Tuning a helical minibinder against ATP synthase subunit delta

The target is the delta subunit of ATP synthase from Thermosipho melanesiensis. Its site is a mostly helical surface with an adjoining loop, and the binder is a 64-residue minibinder with two helices.

Target sequence: MRYSTISSKYVNALLMVGKKVNKIEDYGELLKALCDVYVQFKDFFDNPAVKVWKKVETIKESFGTSIDKVFVNFVSLVFENKRQKFIPQIAAYYRYASIDVENKILVNVTTAEKLSSEELRAISEFVKKCVNRVPVIEEKIDESLIAGAVIEFSGKMIDVSVSGRLNKIAREVFSLRKG

Starting binder: SLQFEIFTLQLHLRLAMIVIRSLEEQYEAAGGGPRAEKIMERIRETEARYAEVAQMLEEAKAQQ

Predicted structure:
């Protein structure tokens, strides 16, 4: 476990409310944006001379109408308890915990170059057949791969990056992106 | 003071741009569909706020 007990409490509280109001994914998106704001303006948000209400106001005004009262109250609670330094952990843990709560599955895909929309759909449909859960795809580019992809989910790994195991004339028989 | 107001508006603009860029990254990662459309709506709302604050800043600077 890489997350503190403090981060877990904030994440579980927000997940519980998010489930109730059907905004689990919304709050995950907002947490990611909050983390990006915090890390880029760390000196402002960590400065004890800046009052908590000013830090919260700045966030409210920067997000505009995209945040609701629940999220504003959550942010206020984090800063009032002086836990803003945990915001990156909170955002990261919430993402992983929300995938599980929504009965989705994390799919890690490593490729030599960015996947097309068509390729992403093919991977999604393949995973849906295998485990009957909605995939959440995380893409990673590894330029050291010659061709193909490494797909990992549910403790399984499908590696089509090794061109040497496939006869080039028989490549359509071994094309995992179509199956 | 007017100088403090200008500083505050500038800060809000910089943070709003970070929010917009973060949402744009998430929009691309969503890969289309209803979730992506909801993220785009949120981007448009934040862009509208950005434009509003930018106008306030120009008006404040004109009073210097």
């Amino acid at each position: 476990m890489r997350y503190s007990t403090i981060s877990s409490k904030y994440v579980n509280a927000l997940l519980m409310v998010g489930k109730k109001v059907n905004k689990i994914e919304d709050y995950g998106e907002l947490l990611k944006a909050l983390c990006d704001v915090y890390v880029q303006f760390k000196d402002f948000f960590d400065n004890p001379a800046v009052k908590v209400w000013k830090k919260v106001e700045t966030i409210k005004e920067s997000f505009g109408t995209s945040i609701d009262k629940v999220f504003v109250n959550f942010v206020s609670l984090v800063f009032e308890n002086k836990r803003q330094k945990f915001i990156p952990q909170i955002a990261a843990y919430y993402r992983y915990a929300s995938i599980d709560v929504e009965n989705k599955i994390l799919v890690n895909v490593t490729t030599a170059e960015k996947l097309s929309s068509e390729e992403l759909r093919a991977i999604s449909e393949f995973v849906k057949k295998c485990v009957n859960r909605v995939p959440v795809i995380e893409e990673k580019i590894d330029e050291s791969l010659i061709a193909g992809a490494v797909i990992e989910f549910s403790g399984k790994m499908i590696d089509v990056s090794v061109s040497g195991r496939l006869n080039k004339i028989a490549r359509e028989v071994f094309s995992l992106r179509k199956g | 003071s007017l100088q403090f107001e200008i500083f505050t508006l500038q800060l809000h603009l910089r943070l709003a741009m970070i929010v917009i860029r973060s949402l744009e990254e998430q929009y691309e990662a969503a890969g289309g569909g209803p979730r992506a459309e909801k993220i785009m709506e949120r981007i448009r709302e934040t862009e509208a706020r950005y434009a509003e604050v930018a106008q306030m800043l120009e008006e404040a600077k004109a009073q210097q």

The binder's first helix lies along a hydrophobic patch that includes target Val37, Phe41, Phe44 and Phe45. Its second helix faces the target's acidic Glu25, Asp26 and Glu29 and the loop around Ser66. All structures and binding effects here come from computer models, with nothing measured. Mutations are always in the binder, and each variant is built on the current lead, initially the starting design.

Arginine in place of Val19, with lysine in place of Arg42, leaves the predicted hold on the target far looser. The variant has no reliable placement. In the lead, Val19 touches target Phe63, while Arg42 forms salt bridges with Asp26 and Glu29, rests against Leu30 and hydrogen-bonds to the Ser66 backbone. Lysine keeps the charge but may not reproduce that network, and Arg19 puts a charge beside an aromatic ring.

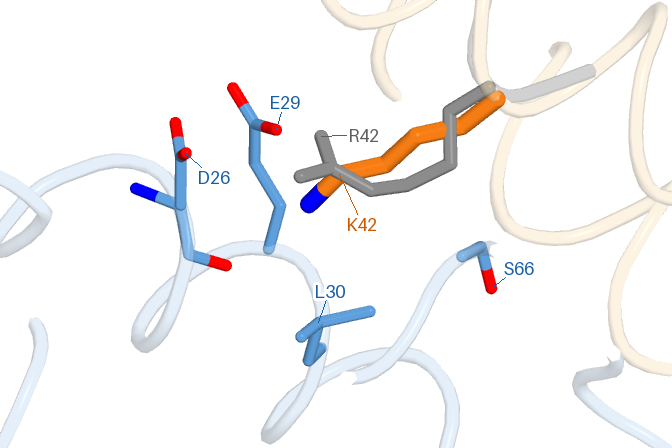
Lysine in place of Arg42, overlaid on the earlier pose near Asp26, Glu29, Leu30 and Ser66, with the old side chain gray, the new one orange and target residues blue. Only one of the repeated predictions is pictured each time, with dashes for its possible hydrogen bonds; only those that persist from model to model count as bonds in the text.

With methionine in place of Ile18 and glutamate in place of Lys38, the model expects binding to fall sharply. It cannot settle on a pose. Ile18 fits against target Asp36, Val37, Gln40 and Phe41, and Lys38 pairs with Asp26. Reversing that charge could turn attraction into repulsion, though flexible methionine may also fit less well.

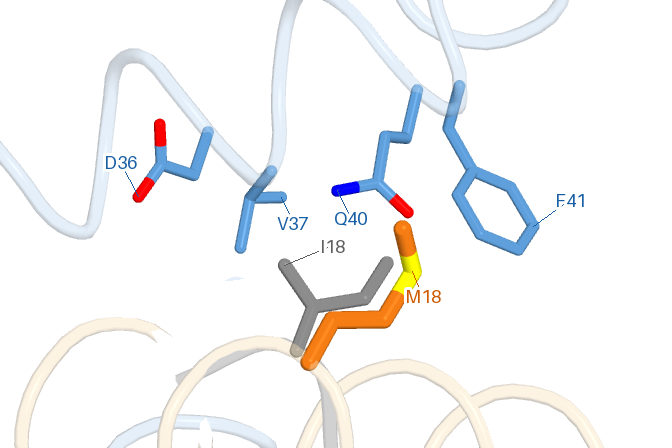
Methionine in place of Ile18, overlaid on the earlier pose beside target Asp36, Val37, Gln40 and Phe41.

The variant with glutamate in place of Phe4 and aspartate in place of Glu45 is predicted to bind more tightly. Phe4 only grazed target Lys54, and Glu4 makes no lasting contact. Glu45 brushed Thr65 and Ser66, whereas the shorter Asp45 hydrogen-bonds to Thr65. Binder Thr8 also gains a hydrogen bond to Lys54. These bonds may explain the gain, and both mutations enter the lead.

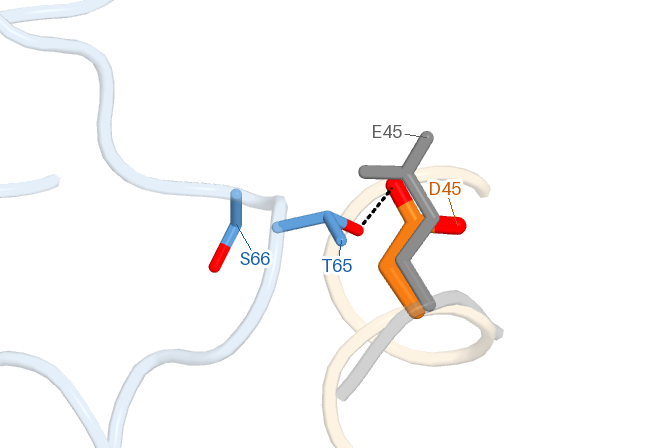
Aspartate in place of Glu45, with target Thr65 and Ser66.

Aspartate in place of Leu15, with histidine in place of Ile18, greatly loosens the modelled grip. No dependable pose emerges. Leu15 sits against target Val37, Phe41 and Phe45, and Ile18 shares the first two. Burying polar groups costs them their bonds to water, and this greasy patch probably offers little in return.

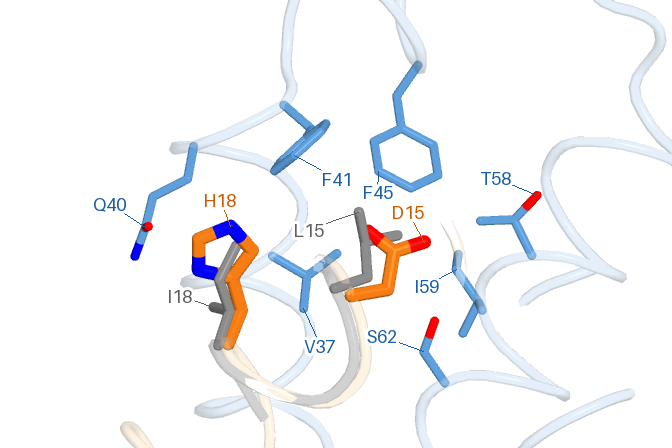
Aspartate in place of Leu15 and histidine in place of Ile18, overlaid on the earlier pose near target Val37, Gln40, Phe41 and Phe45.

For alanine in place of Val19 and lysine in place of Met56, the model expects binding to rise. Ala19 still touches target Phe63, and neither residue at position 56 has a steady contact. Binder His12 gains a backbone hydrogen bond with Ser62, and Arg49 now rests against Glu61. A smaller residue at 19 might let the helix settle closer, but the mutations are not separated. Both are carried forward.

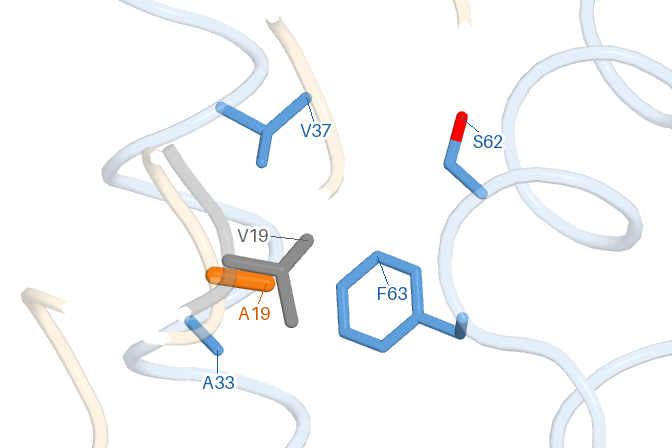
Alanine in place of Val19, with target Ala33, Val37, Ser62 and Phe63.

The variant with glutamate in place of Arg42 and alanine in place of Thr46 is predicted to bind far less tightly. Its placement is uncertain. Glutamate would face target Asp26 and Glu29 with a like charge, and alanine cannot make Thr46's hydrogen bond to Ser66. Either change could weaken the second helix's attachment.

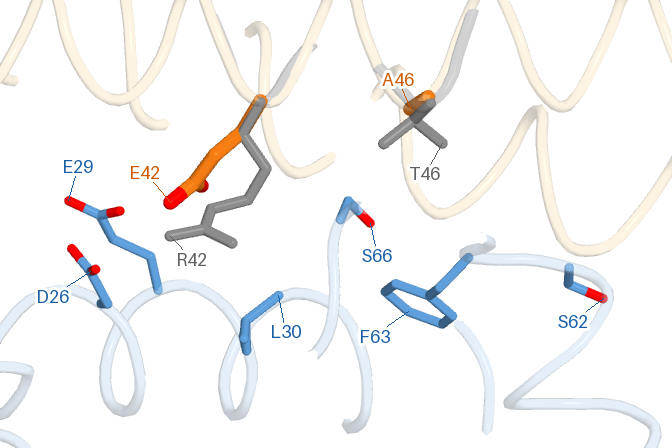
Glutamate in place of Arg42 and alanine in place of Thr46, overlaid on the earlier pose near target Asp26, Glu29, Leu30 and Ser66.

Tyrosine in place of Leu11, with glycine in place of Leu23, leaves the computed hold much looser. Tyr11 keeps leucine's contacts with target Phe41 and Phe44 but loses Thr58. Leu23 only skimmed Glu29, yet glycine tends to destabilize helices. Binder Asp45 gains hydrogen bonds to the loop, while Arg42 loses Leu30 and both Arg42 and Thr46 lose their bonds to Ser66. The disturbance thus reaches the other helix.

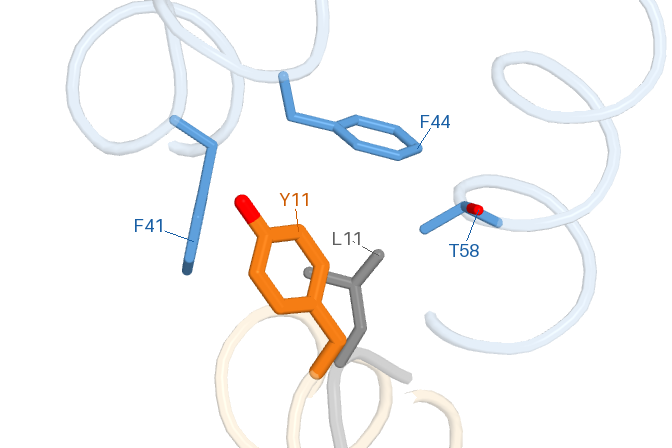
Tyrosine in place of Leu11, with target Phe41, Phe44 and Thr58.

With methionine in place of Ser22 and threonine in place of Asp45, expected binding drops steeply. The model finds no convincing arrangement. Ser22 nestles against target Ala33 and hydrogen-bonds to Asp36, and methionine is both bulkier and without a hydroxyl. Asp45 touches Ser66 in the current lead, so branched threonine could also disturb the loop contact.

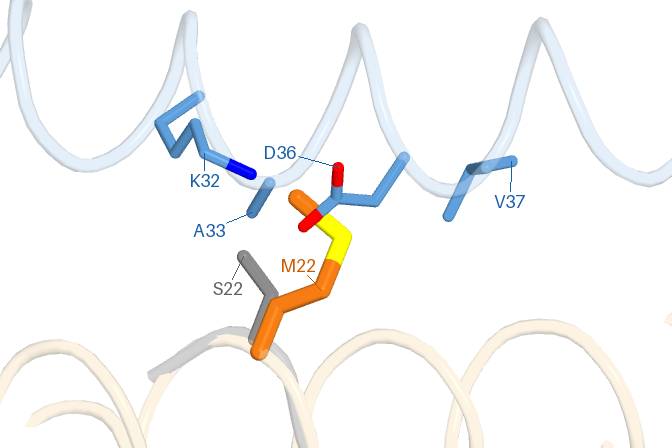
Methionine in place of Ser22, overlaid on the earlier pose near target Lys32, Ala33, Asp36 and Val37.

The variant with isoleucine in place of Leu11 and aspartate in place of Ser22 is predicted to bind much more weakly. It has no trustworthy pose. Isoleucine branches nearer the backbone and may miss leucine's fit against target Phe41, Phe44 and Thr58. Aspartate would replace a hydrogen bond to Asp36 with a like charge.

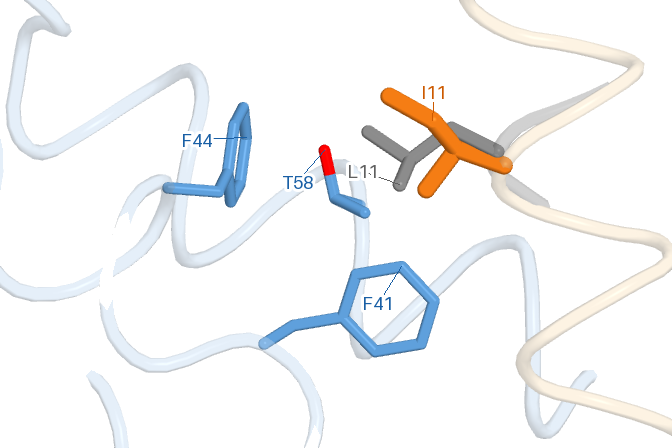
Isoleucine in place of Leu11, overlaid on the earlier pose beside target Phe41, Phe44 and Thr58.

Tyrosine in place of Ile18, with asparagine in place of Thr46, makes the modelled hold far looser. The binding position becomes unclear. Tyrosine may be too large for isoleucine's seat by target Val37 and Phe41, and asparagine may not preserve the bond to Ser66. Methionine, histidine and tyrosine at 18 have each fared poorly, though always alongside another mutation.

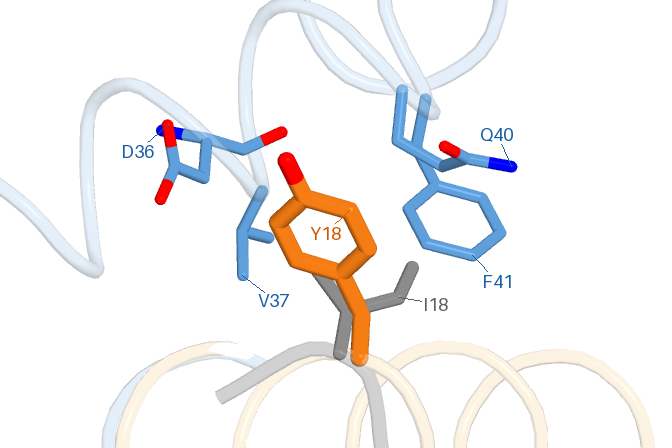
Tyrosine in place of Ile18, with target Asp36, Val37, Gln40 and Phe41.

For histidine in place of Leu15 and arginine in place of Ser22, the model expects a large fall in binding. No pose is well supported. Histidine brings a polar ring to leucine's place by target Val37, Phe41 and Phe45. Arginine could in principle pair with Asp36, but may be too long for serine's niche beside Ala33.

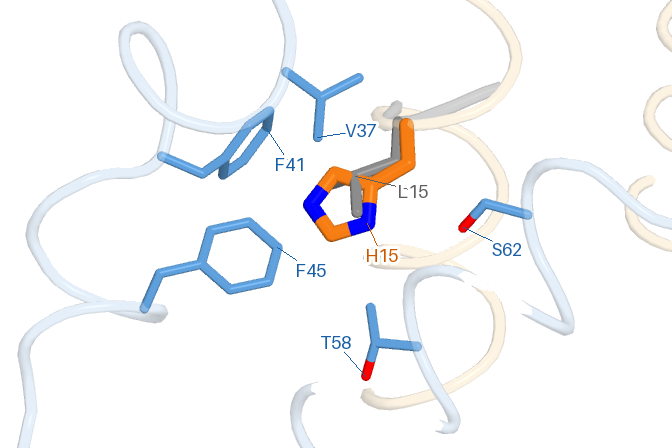
Histidine in place of Leu15, overlaid on the earlier pose near target Val37, Phe41, Phe45, Thr58 and Ser62.

The variant with glutamate in place of both Arg14 and Asp45 is predicted to bind more tightly. Position 14 still touches target Phe41 and position 45 still touches Ser66, so the contacts do not explain the gain. Both mutations join the lead. Position 45 is back to its original glutamate, so aspartate there is evidently not essential.

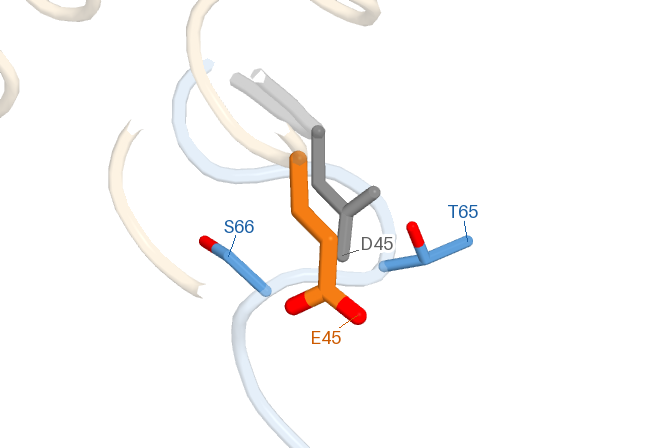
Glutamate in place of Asp45, with target Thr65 and Ser66.

Phenylalanine in place of Glu4, with isoleucine in place of Thr46, leaves the predicted hold about as it was. Phe4 again grazes target Lys54, Ile46 trades the hydrogen bond to Ser66 for a packing contact, and binder Leu23 settles against Glu29. That hydrogen bond appears dispensable here, which suggests Glu42 and Tyr18 mattered more in the earlier variants altering Thr46. The lead is unchanged.

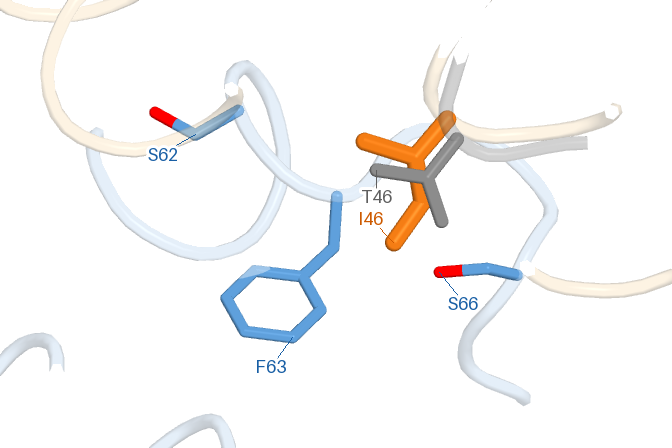
Isoleucine in place of Thr46, with target Ser62, Phe63 and Ser66.

With tyrosine in place of Leu15 and alanine in place of Ile39, the model expects binding to fall a long way. It cannot place the binder with confidence. Tyrosine may overfill leucine's space by target Val37, Phe41 and Phe45, while alanine probably falls short of Glu29, which Ile39 touches.

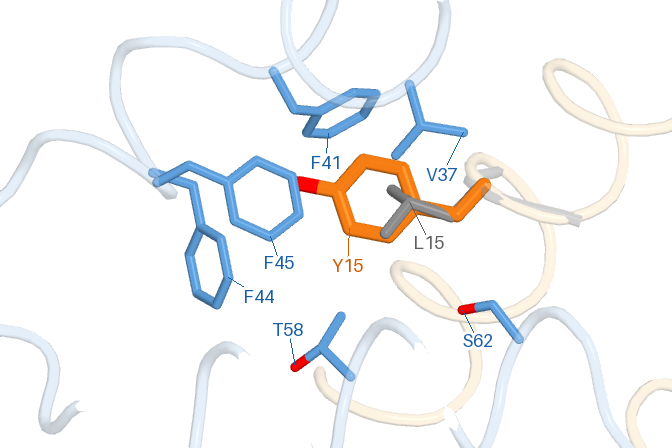
Tyrosine in place of Leu15, overlaid on the earlier pose near target Val37, Phe41, Phe44 and Phe45.

The variant with aspartate in place of His12 and isoleucine in place of Thr46 is predicted to bind far less tightly. Its pose is unresolved. His12 lies against target Thr58 and Glu61, and Thr46 bonds to Ser66. Since Ile46 was tolerated in another pairing, Asp12 is the likelier cause, perhaps through repulsion from Glu61.

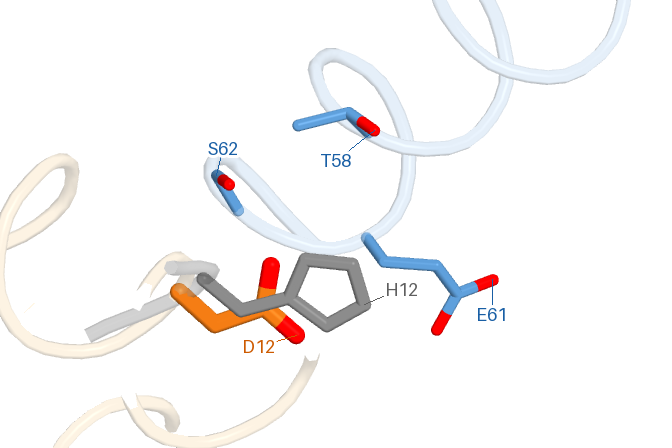
Aspartate in place of His12, overlaid on the earlier pose near target Thr58, Glu61 and Ser62.

Arginine in place of Ala19, with tryptophan in place of Arg42, leaves the computed hold far looser. Arg19 keeps the contact with target Phe63 and adds a hydrogen bond to Ser66. Trp42 touches Ser66 but loses the backbone bond there, the Asp26 salt bridge and the Leu30 contact. Despite a few new contacts elsewhere, binder His12 loses its bond with Ser62, Leu15 loses Phe45 and Ser22 loses Ala33. The bulkier residues may be displacing the first helix.

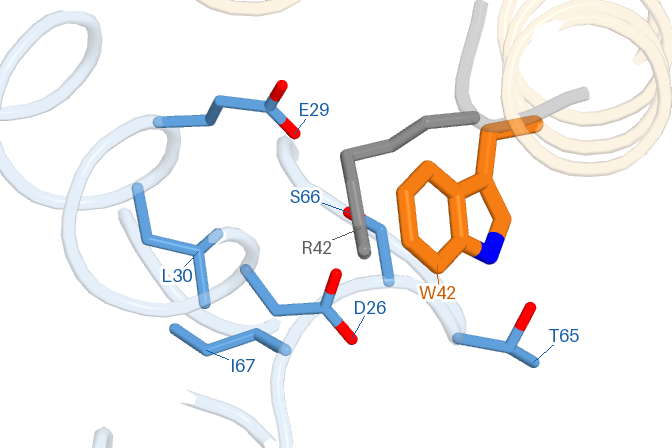
Tryptophan in place of Arg42, with target Asp26, Glu29, Leu30 and Ser66.

The best design overall differs from the start by glutamate in place of Phe4 and Arg14, alanine in place of Val19 and lysine in place of Met56. It is predicted to bind far better than the starting design, with a confidently modelled interface.

Final binder: SLQEEIFTLQLHLELAMIAIRSLEEQYEAAGGGPRAEKIMERIRETEARYAEVAQKLEEAKAQQ

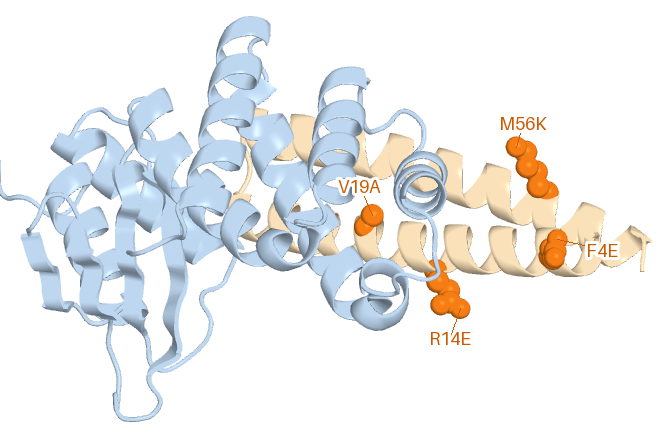
The final complex, with the target pale blue, the binder pale orange and side chains that differ from the start as orange spheres.

Because the mutations came in pairs, the preferences of single positions remain inferences. On the binder's first helix, the predictions favor Leu11, Leu15 and Ile18, medium-sized aliphatic residues covering the patch around target Phe41. They favor His12 beside Glu61, a small nonpolar residue at 19 against Phe63, and a small hydrogen-bonding serine at 22 next to Asp36.

On the second helix, they favor keeping Arg35, Lys38 and especially Arg42 toward the acidic cluster, Ile39 against Glu29, and Arg49 paired with Glu61, although Arg35 and Arg49 are never varied. Binder positions 4, 14, 45, 46 and 56 allow some latitude. The predictions disfavor polar groups or bulky rings in the hydrophobic patch, long side chains at 19 and 22, and new negative charges facing target Asp26, Glu29, Asp36 or Glu61.